Client: How does an antibody grip a surface where exposed aromatic rings lie among acidic and basic side chains? The rings invite burial, while the charges need water or a partner. That is the problem at this largely strand-built site on a Pseudomonas LytTR family DNA-binding domain-containing protein.

The target sequence is: MDGITCTKGRGKPQQLPLSAFCYFKADSKYVVGFDDGGQEYLMGHLTTLKTLKDAHPELVATHRSYLAARPITAVEKAWGGGLFAKGDNFQIPISRRYAPAIRALARQN

The starting antibody Fv is: VH: EVQLVESGGGLVQPGGSLRLSCAASGFTLSRYYMHWVRQAPGKGLEWVAATYPSDGSTTYADSVKGRFTISADTSKNTAYLQMNSLRAEDTAVYYCARALGASPLYLAYWGQGTLVTVSS VL: DIQMTQSPSSLSASVGDRVTITCRASQSIGNFLAWYQQKPGKAPKLLIYSASNLQSGVPSRFSGSRSGTDFTLTISSLQPEDFATYYCQQSYSDITFGQGTKVEIK

Computed backbone of the complex, before any changes:
């Protein structure tokens, strides 16, 4: 099983399993992976949300800038009215385009 | 290192206004949810407001809606709390706080607070 | 509106004691709960996030657990520096704190 190459802070590149991450966010030119506590891991500069999803089809797009890496169990308005996909340890925004598919996923989980 | 410094507290009469500032260093303000939390003397913590400066979204506790406005100036790396129509029950130490990561959930970094006293 | 009921409101304990503080949420909040420590005259300090995850730099004698809507902070062997007030906090859709638990020296 291939790990995901990432860097935490000023540290050296390392390999972490997909299970280390709750979600991924596109942030300007880079992709950032987030763990349970919101700790940030910078992906390699050639990594995109598309390349991650191609390599890991189980990842779920909720927004043009977000991929969920853990099960989504609820869809709710929060934090001033936007829709959020919620799992046990994460919440990420849902764009209108993705909402029907994510609501269906949340009912199955 | 992450630092948050509140300022702008003081003595004000009921019905008055104050603007609190939270000067941030060690991180880019626009990347994180920023919060205000207050604590009346001898009392517990009360969440007041949050903003995500990147998109300008805001959320308020019911006790302050319509009277308080949270904002940020990303060019100054500073968050603000505009407090209008102040009441005696708004007397508290006001803390600004930054979320642990890019979501609003957990308040990992706190300033030292600024005291607001509302008294006639 | 999500209410957090924290108990006890205060307790007295000796160095070395095992201390347990609980919070109950008025509805399901998943693991969206944090614990904070606050010493007099200081800002709160994050201890536990996501119900059970220890924040960096926090001693391992602190732990958090969840059973449904009941959440527990445990200090396995109380140290002199642990005399403080402790707050739980939910962040399911907004933020609500428990009313606090003051841990005092016996």

Consultant: Every structure and outcome here is predicted, with no binding measurements involved. Numbering runs sequentially along each chain, without an antibody scheme. Each design is compared with its parent, the best design so far.

Client: Heavy-chain Y32, in CDR-H1, hydrogen-bonds to target E40. In your opinion, does Y32N push affinity up or down?

Consultant: Down sharply, by prediction. No reliable binding arrangement emerges, so there are no new contacts to describe. Asparagine can hydrogen-bond too, but it may lack the reach and packing surface of tyrosine.

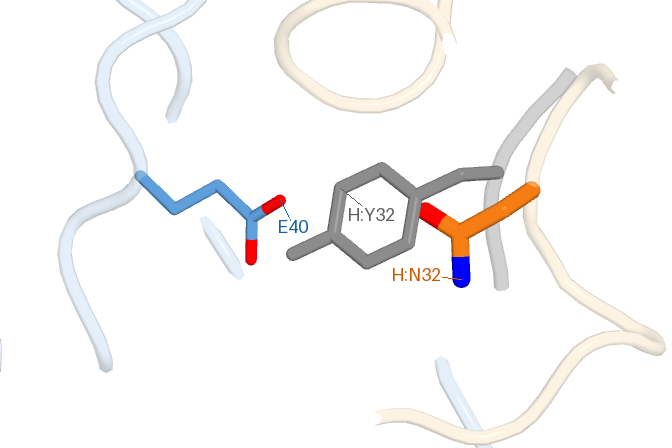
Heavy-chain Y32N beside target E40, with the old side chain gray, the new one orange and target residues blue. Here and below, any dashes link polar atoms that lie close in one sampled model; a bond that most other predictions lack is treated as absent in the text.

Client: Rate heavy-chain Y32K, replacing that same partner of target E40, as positive, negative or null for affinity.

Consultant: Strongly negative, the predictions say, again without a dependable complex. Lysine could in principle pair with glutamate, but its charge apparently cannot stand in for the ring. The starting design remains the parent.

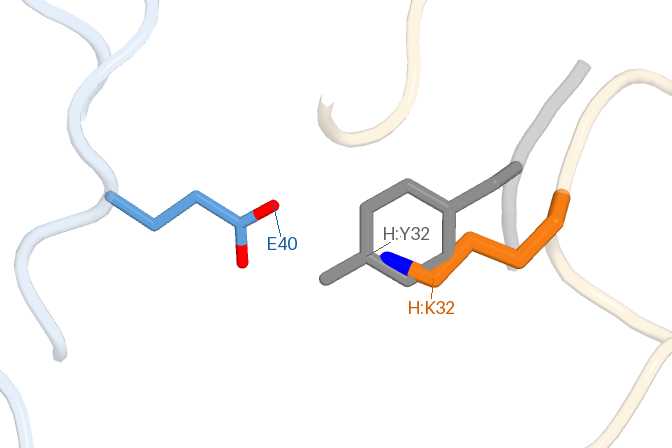
Heavy-chain Y32K with target E40.

Client: Light-chain D94, in CDR-L3, only grazes target W79. Does D94Q compromise recognition?

Consultant: No, predicted recognition improves, and this becomes the parent. Glutamine also just brushes target W79, so local contacts do not explain the gain. Elsewhere, heavy-chain R31 gains a salt bridge to target E40 and heavy-chain A102 a backbone hydrogen bond to target G38, while heavy-chain Y32 and Y52 lose their bonds to target E40 and K25.

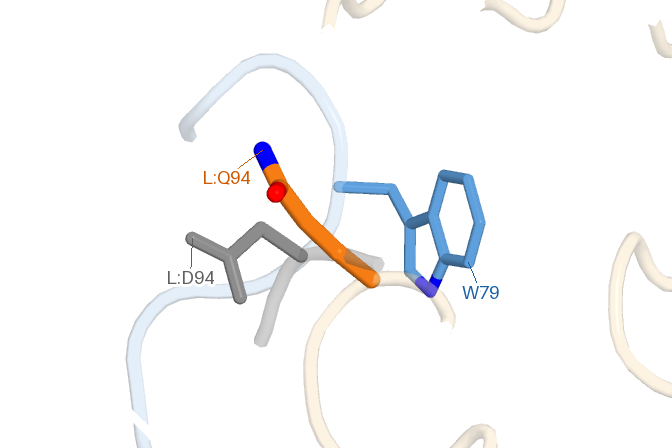
Light-chain D94Q with target W79.

Client: In this parent, light-chain N53 in CDR-L2 hydrogen-bonds to target D36. Is N53R favourable or unfavourable for binding?

Consultant: Very unfavourable, as modelled, and the antibody cannot be placed with confidence. Arginine near aspartate sounds attractive, but its length may not suit a spot where a short amide already reaches.

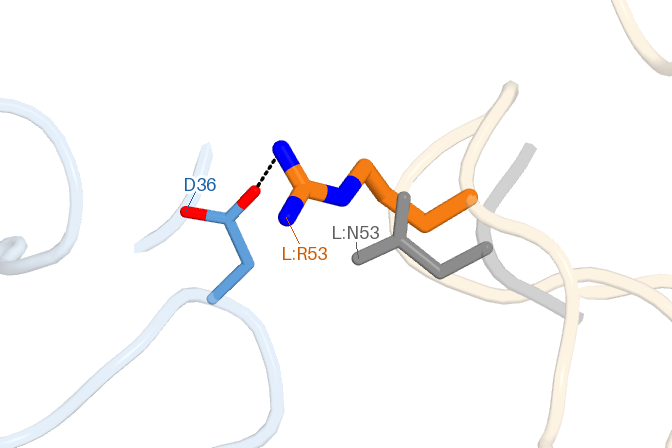
Light-chain N53R with target D36.

Client: Light-chain N31, in CDR-L1, shares a backbone hydrogen bond with target D88, and light-chain I95, in CDR-L3, rests against target W79. Do N31L and I95L together weaken or strengthen binding?

Consultant: They greatly weaken predicted binding, leaving no trustworthy structure. One puts a hydrophobic group by a polar loop, and the other changes the branching beside tryptophan. Either could be responsible.

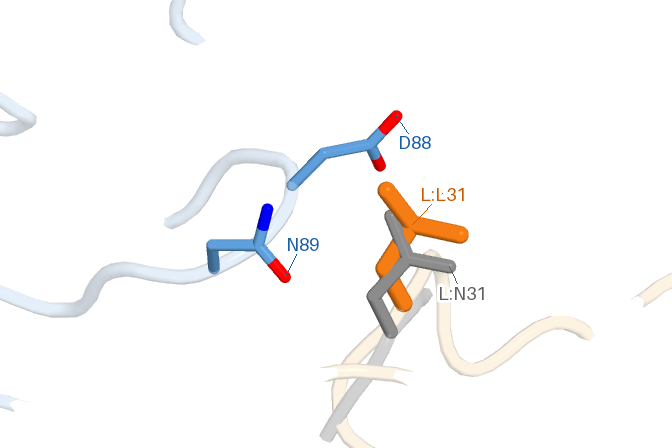
Light-chain N31L with target D88 and N89.

Client: Light-chain F32, in CDR-L1, lies against target D88, N89 and F90. Would you expect F32G to move affinity up or down?

Consultant: Down, in the predictions. The antibody docks differently, and glycine makes no lasting contact with the target. Removing the ring probably costs packing, and glycine may also loosen the loop.

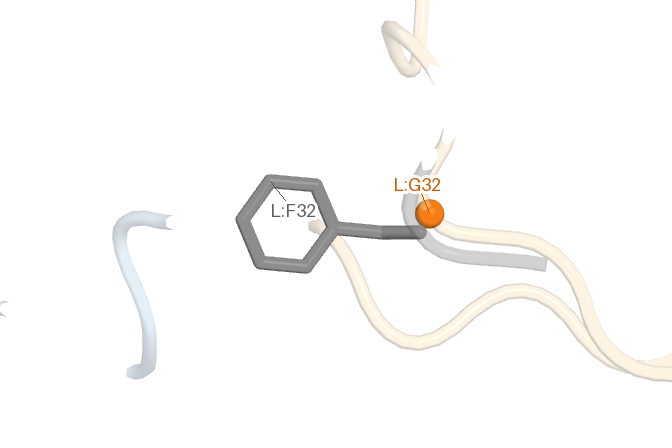
Light-chain F32G, with the old binder laid onto the new pose and no target residue near enough to draw.

Client: Heavy-chain T59, in CDR-H2, touches target W79, while heavy-chain L100, in CDR-H3, meets target G37 and Q39. How do you rate T59F with L100T: positive, negative or null?

Consultant: Most likely negative, with a large predicted loss and no settled docking. Phenylalanine might crowd the tryptophan, or threonine might cover less surface than leucine. The pair does not tell us which.

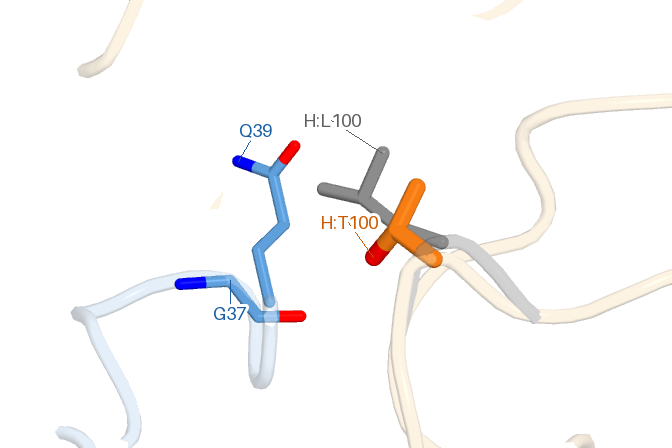
Heavy-chain L100T with target G37 and Q39, the variant laid onto the parent's pose.

Client: Heavy-chain T59 and P104, the latter in CDR-H3, both press against target W79. Does combining T59I with P104N compromise recognition?

Consultant: Yes, predicted recognition suffers badly, and the geometry is uncertain. The pair removes both a hydroxyl and a ring that restrains the loop, so it may disturb the fit around the tryptophan from either side.

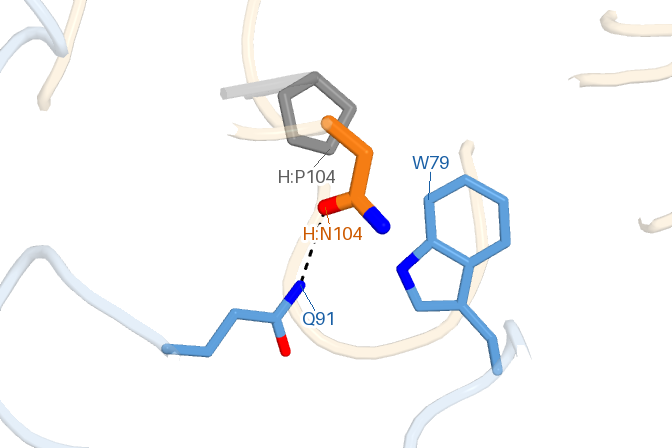
Heavy-chain P104N with target W79 and Q91.

Client: Heavy-chain R31, in CDR-H1, has that salt bridge to target E40. State whether R31N is favourable or unfavourable.

Consultant: Highly unfavourable, by computation, with no convincing complex. Asparagine is shorter and neutral, which suggests that this acidic patch needs a positive charge with some reach.

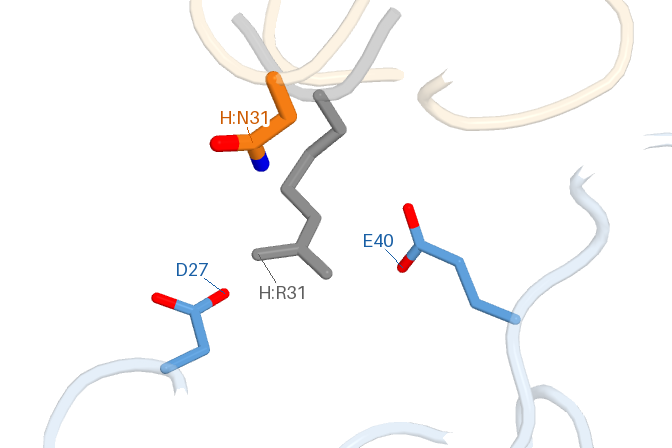
Heavy-chain R31N with target D27 and E40.

Client: Heavy-chain Y52, in CDR-H2, has no consistent target contact in this parent. Does Y52D weaken or strengthen binding?

Consultant: It greatly strengthens predicted binding and is carried forward. Aspartate forms a salt bridge with target K25, and the antibody shifts. Heavy-chain S30 now bonds to that lysine through its backbone, while heavy-chain R31 and Y32 settle against target V32 and F34. Some CDR-H3 contacts around target G38 disappear, but the charge pair and closer CDR-H1 fit probably outweigh them.

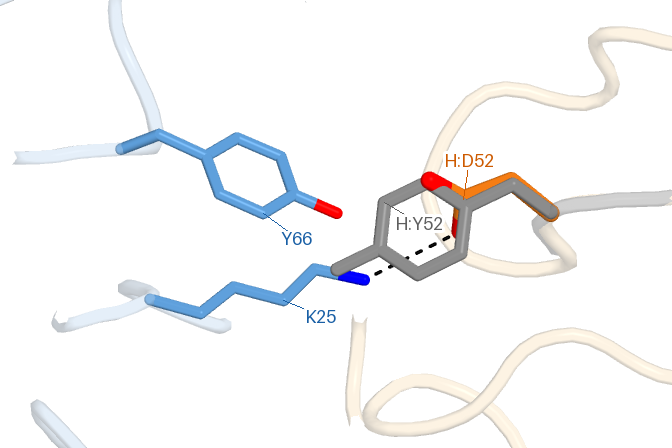
Heavy-chain Y52D with target K25 and Y66, the old binder laid onto the new pose.

Client: Heavy-chain R31 now bridges to target D27 and E40 and leans on target V32. Heavy-chain G101, in CDR-H3, skims target Y23 and F34. Do R31A and G101D push affinity up or down?

Consultant: Far down, as predicted, with no clear placement. Losing the salt bridges would fit the earlier arginine replacement, but forcing a carboxylate against aromatic rings could also be costly.

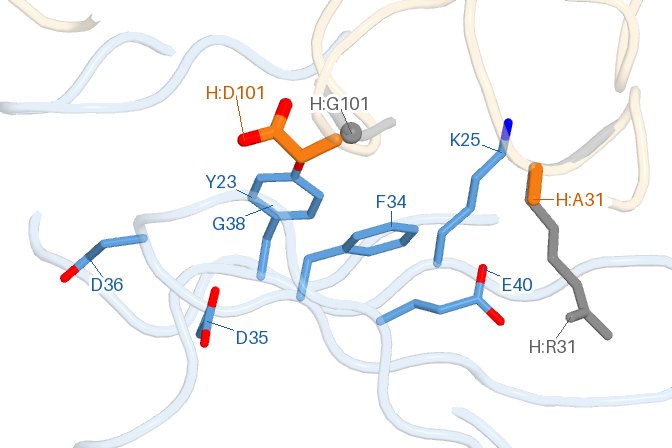
Heavy-chain R31A and G101D near target Y23, F34 and E40, the variant laid onto the parent's pose.

Client: Heavy-chain T58, in CDR-H2, scarcely reaches target W79. Rate T58L as positive, negative or null.

Consultant: Negative, by a wide computed margin, and no reliable complex appears. So faint a contact does not explain this. Threonine might support the local shape of the antibody itself.

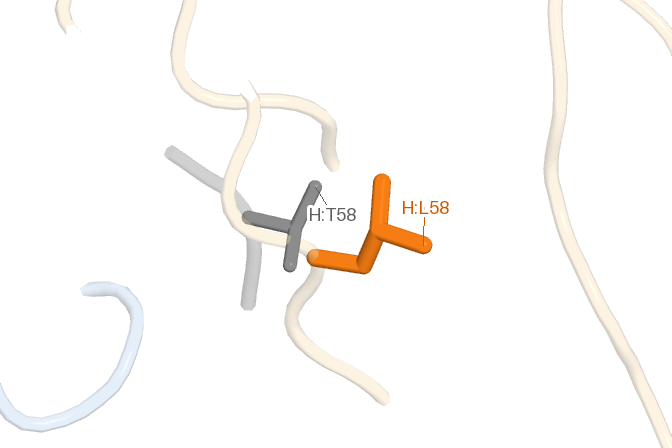
Heavy-chain T58L, with no target residue near enough to draw.

Client: Heavy-chain S103, in CDR-H3, hydrogen-bonds through its backbone to target Y23 and through its hydroxyl to the backbone of target Q91. Does S103W compromise recognition?

Consultant: Yes, severely, according to the predictions, which find no secure fit. Tryptophan lacks the hydroxyl and is probably too bulky where the chains approach so closely.

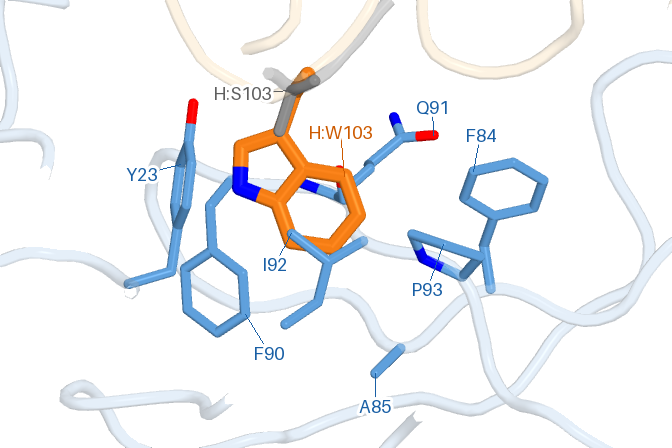
Heavy-chain S103W near target Y23, F84, F90 and Q91, the variant laid onto the parent's pose.

Client: Heavy-chain Y32 now touches target F34 and bonds to target E40. Heavy-chain A102, in CDR-H3, nestles among target Y23, K25, F34 and Y66, its backbone bonding to both tyrosines. Is Y32G with A102P favourable or unfavourable?

Consultant: Unfavourable, as modelled. Glycine merely brushes target K25. Proline still meets target Y23 and F34, but the backbone bonds vanish, as does the one from heavy-chain S103 to target Y23. Both the missing aromatic ring and proline's constrained backbone, which lacks an amide hydrogen, could contribute.

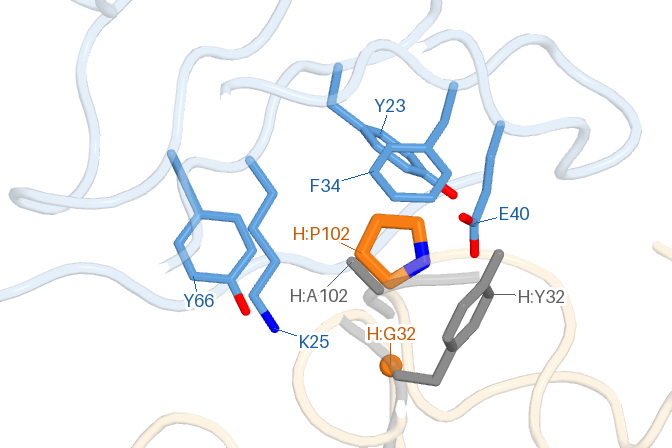
Heavy-chain Y32G and A102P with target Y23, K25, F34, E40 and Y66.

Client: Light-chain S91, in CDR-L3, sits against target W79, and its backbone bonds to target Q91. Does S91Y weaken or strengthen binding?

Consultant: It weakens predicted binding considerably. The backbone bond survives, but this position stops packing against the tryptophan. Despite some new contacts elsewhere, heavy-chain T59 loses its bond to target W79, and light-chain Y92 its bond to target Q91. The larger ring seems to unsettle its surroundings.

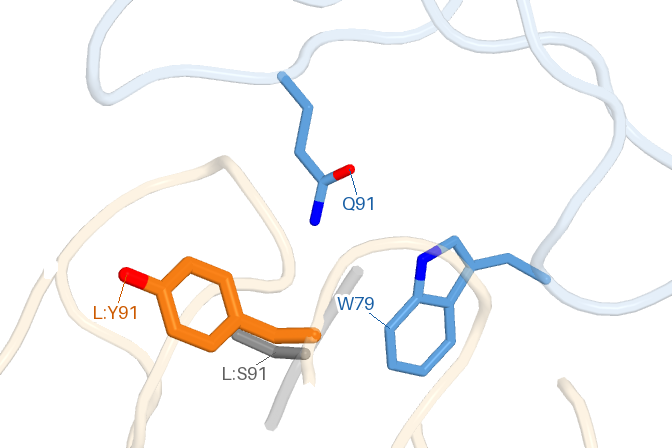
Light-chain S91Y with target W79 and Q91.

Client: Light-chain Y92, in CDR-L3, touches and hydrogen-bonds to target E76, with backbone bonds to target K86 and Q91. Light-chain I95 still rests on target W79. What is your view of Y92N with I95S: up or down?

Consultant: Up, in predicted affinity, making this the parent. Asparagine gives up target E76 but keeps the backbone bonds and adds a side-chain bond to target K86. Serine hardly touches target W79, which now meets heavy-chain W47 and A50, and light-chain N31 gains a bond to target D88. Heavy-chain A102 loses target Y66. Smaller side chains may let the tryptophan sit closer to the heavy chain, though neither substitution can be credited alone.

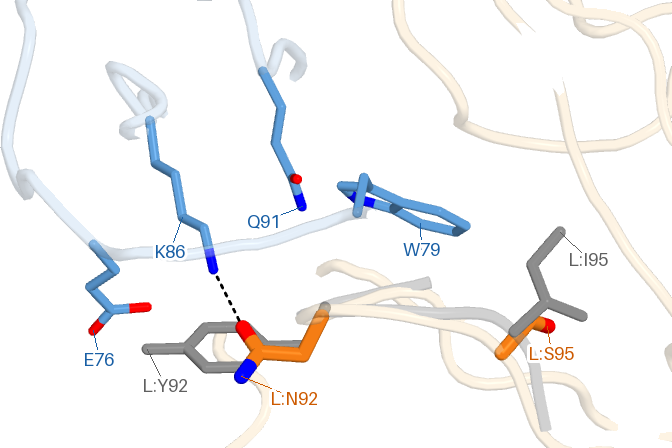
Light-chain Y92N and I95S with target E76, W79, K86 and Q91.

Client: Heavy-chain S30, in CDR-H1, bonds through its backbone to target K25. Is S30Q positive, negative or null for affinity?

Consultant: Null, most likely, in the predictions, so the parent stays. Glutamine keeps the bond, which needs no particular side chain, and its added contact with target D27 apparently brings little.

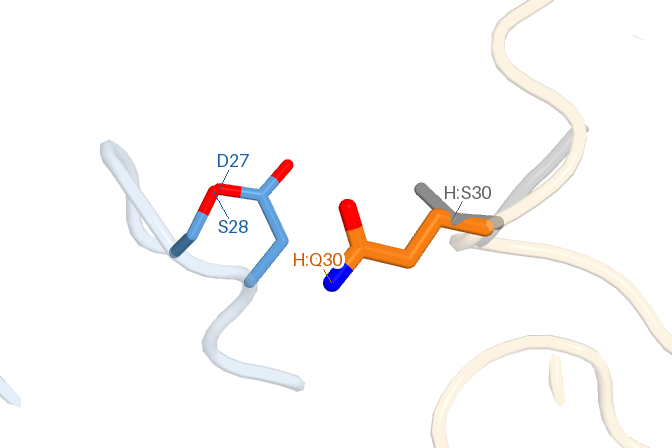
Heavy-chain S30Q with target D27 and S28.

Client: Which design comes out best overall?

Consultant: The one carrying heavy-chain Y52D and light-chain Y92N, D94Q and I95S. It is predicted to bind far better than the start, with a confidently modelled interface.

Its sequence is: VH: EVQLVESGGGLVQPGGSLRLSCAASGFTLSRYYMHWVRQAPGKGLEWVAATDPSDGSTTYADSVKGRFTISADTSKNTAYLQMNSLRAEDTAVYYCARALGASPLYLAYWGQGTLVTVSS VL: DIQMTQSPSSLSASVGDRVTITCRASQSIGNFLAWYQQKPGKAPKLLIYSASNLQSGVPSRFSGSRSGTDFTLTISSLQPEDFATYYCQQSNSQSTFGQGTKVEIK

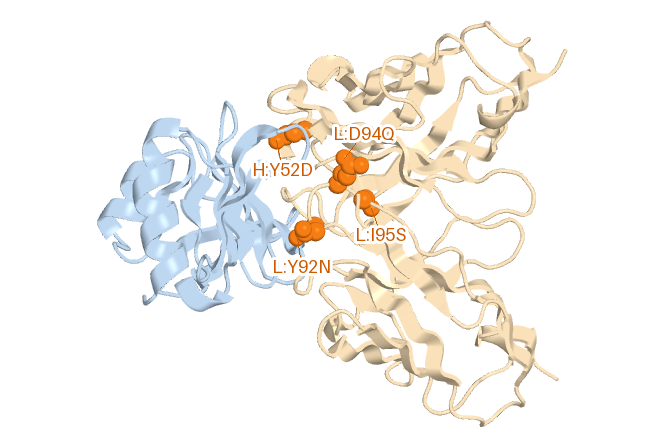
The whole final complex, with the target pale blue, the binder pale orange and side chains that differ from the start as orange spheres.

Client: What does this target want from a binder?

Consultant: The predictions favour well-placed charges: an acid at heavy-chain 52 for target K25, and arginine at heavy-chain 31 for target D27 and E40. They favour aromatic rings at heavy-chain 32, against target F34 and E40, and at light-chain 32, against target K86 and Q91.

Where the chains come close, they favour compact residues. Heavy-chain A102 and S103 offer backbone bonds to target Y23, while light-chain S91 and heavy-chain T59 and P104 help surround target W79. Light-chain N92 and S95 are supported as a pair, and neutral glutamine is preferred over aspartate at light-chain 94.

They argue against bulky rings at heavy-chain 103 or light-chain 91, leucine at heavy-chain 58, and stripping the ring from position 32 of either chain. Nor do they support adding a positive charge merely because a target acid is nearby, as at heavy-chain 32 or light-chain 53. Charge seems to help only when the side chain also fits.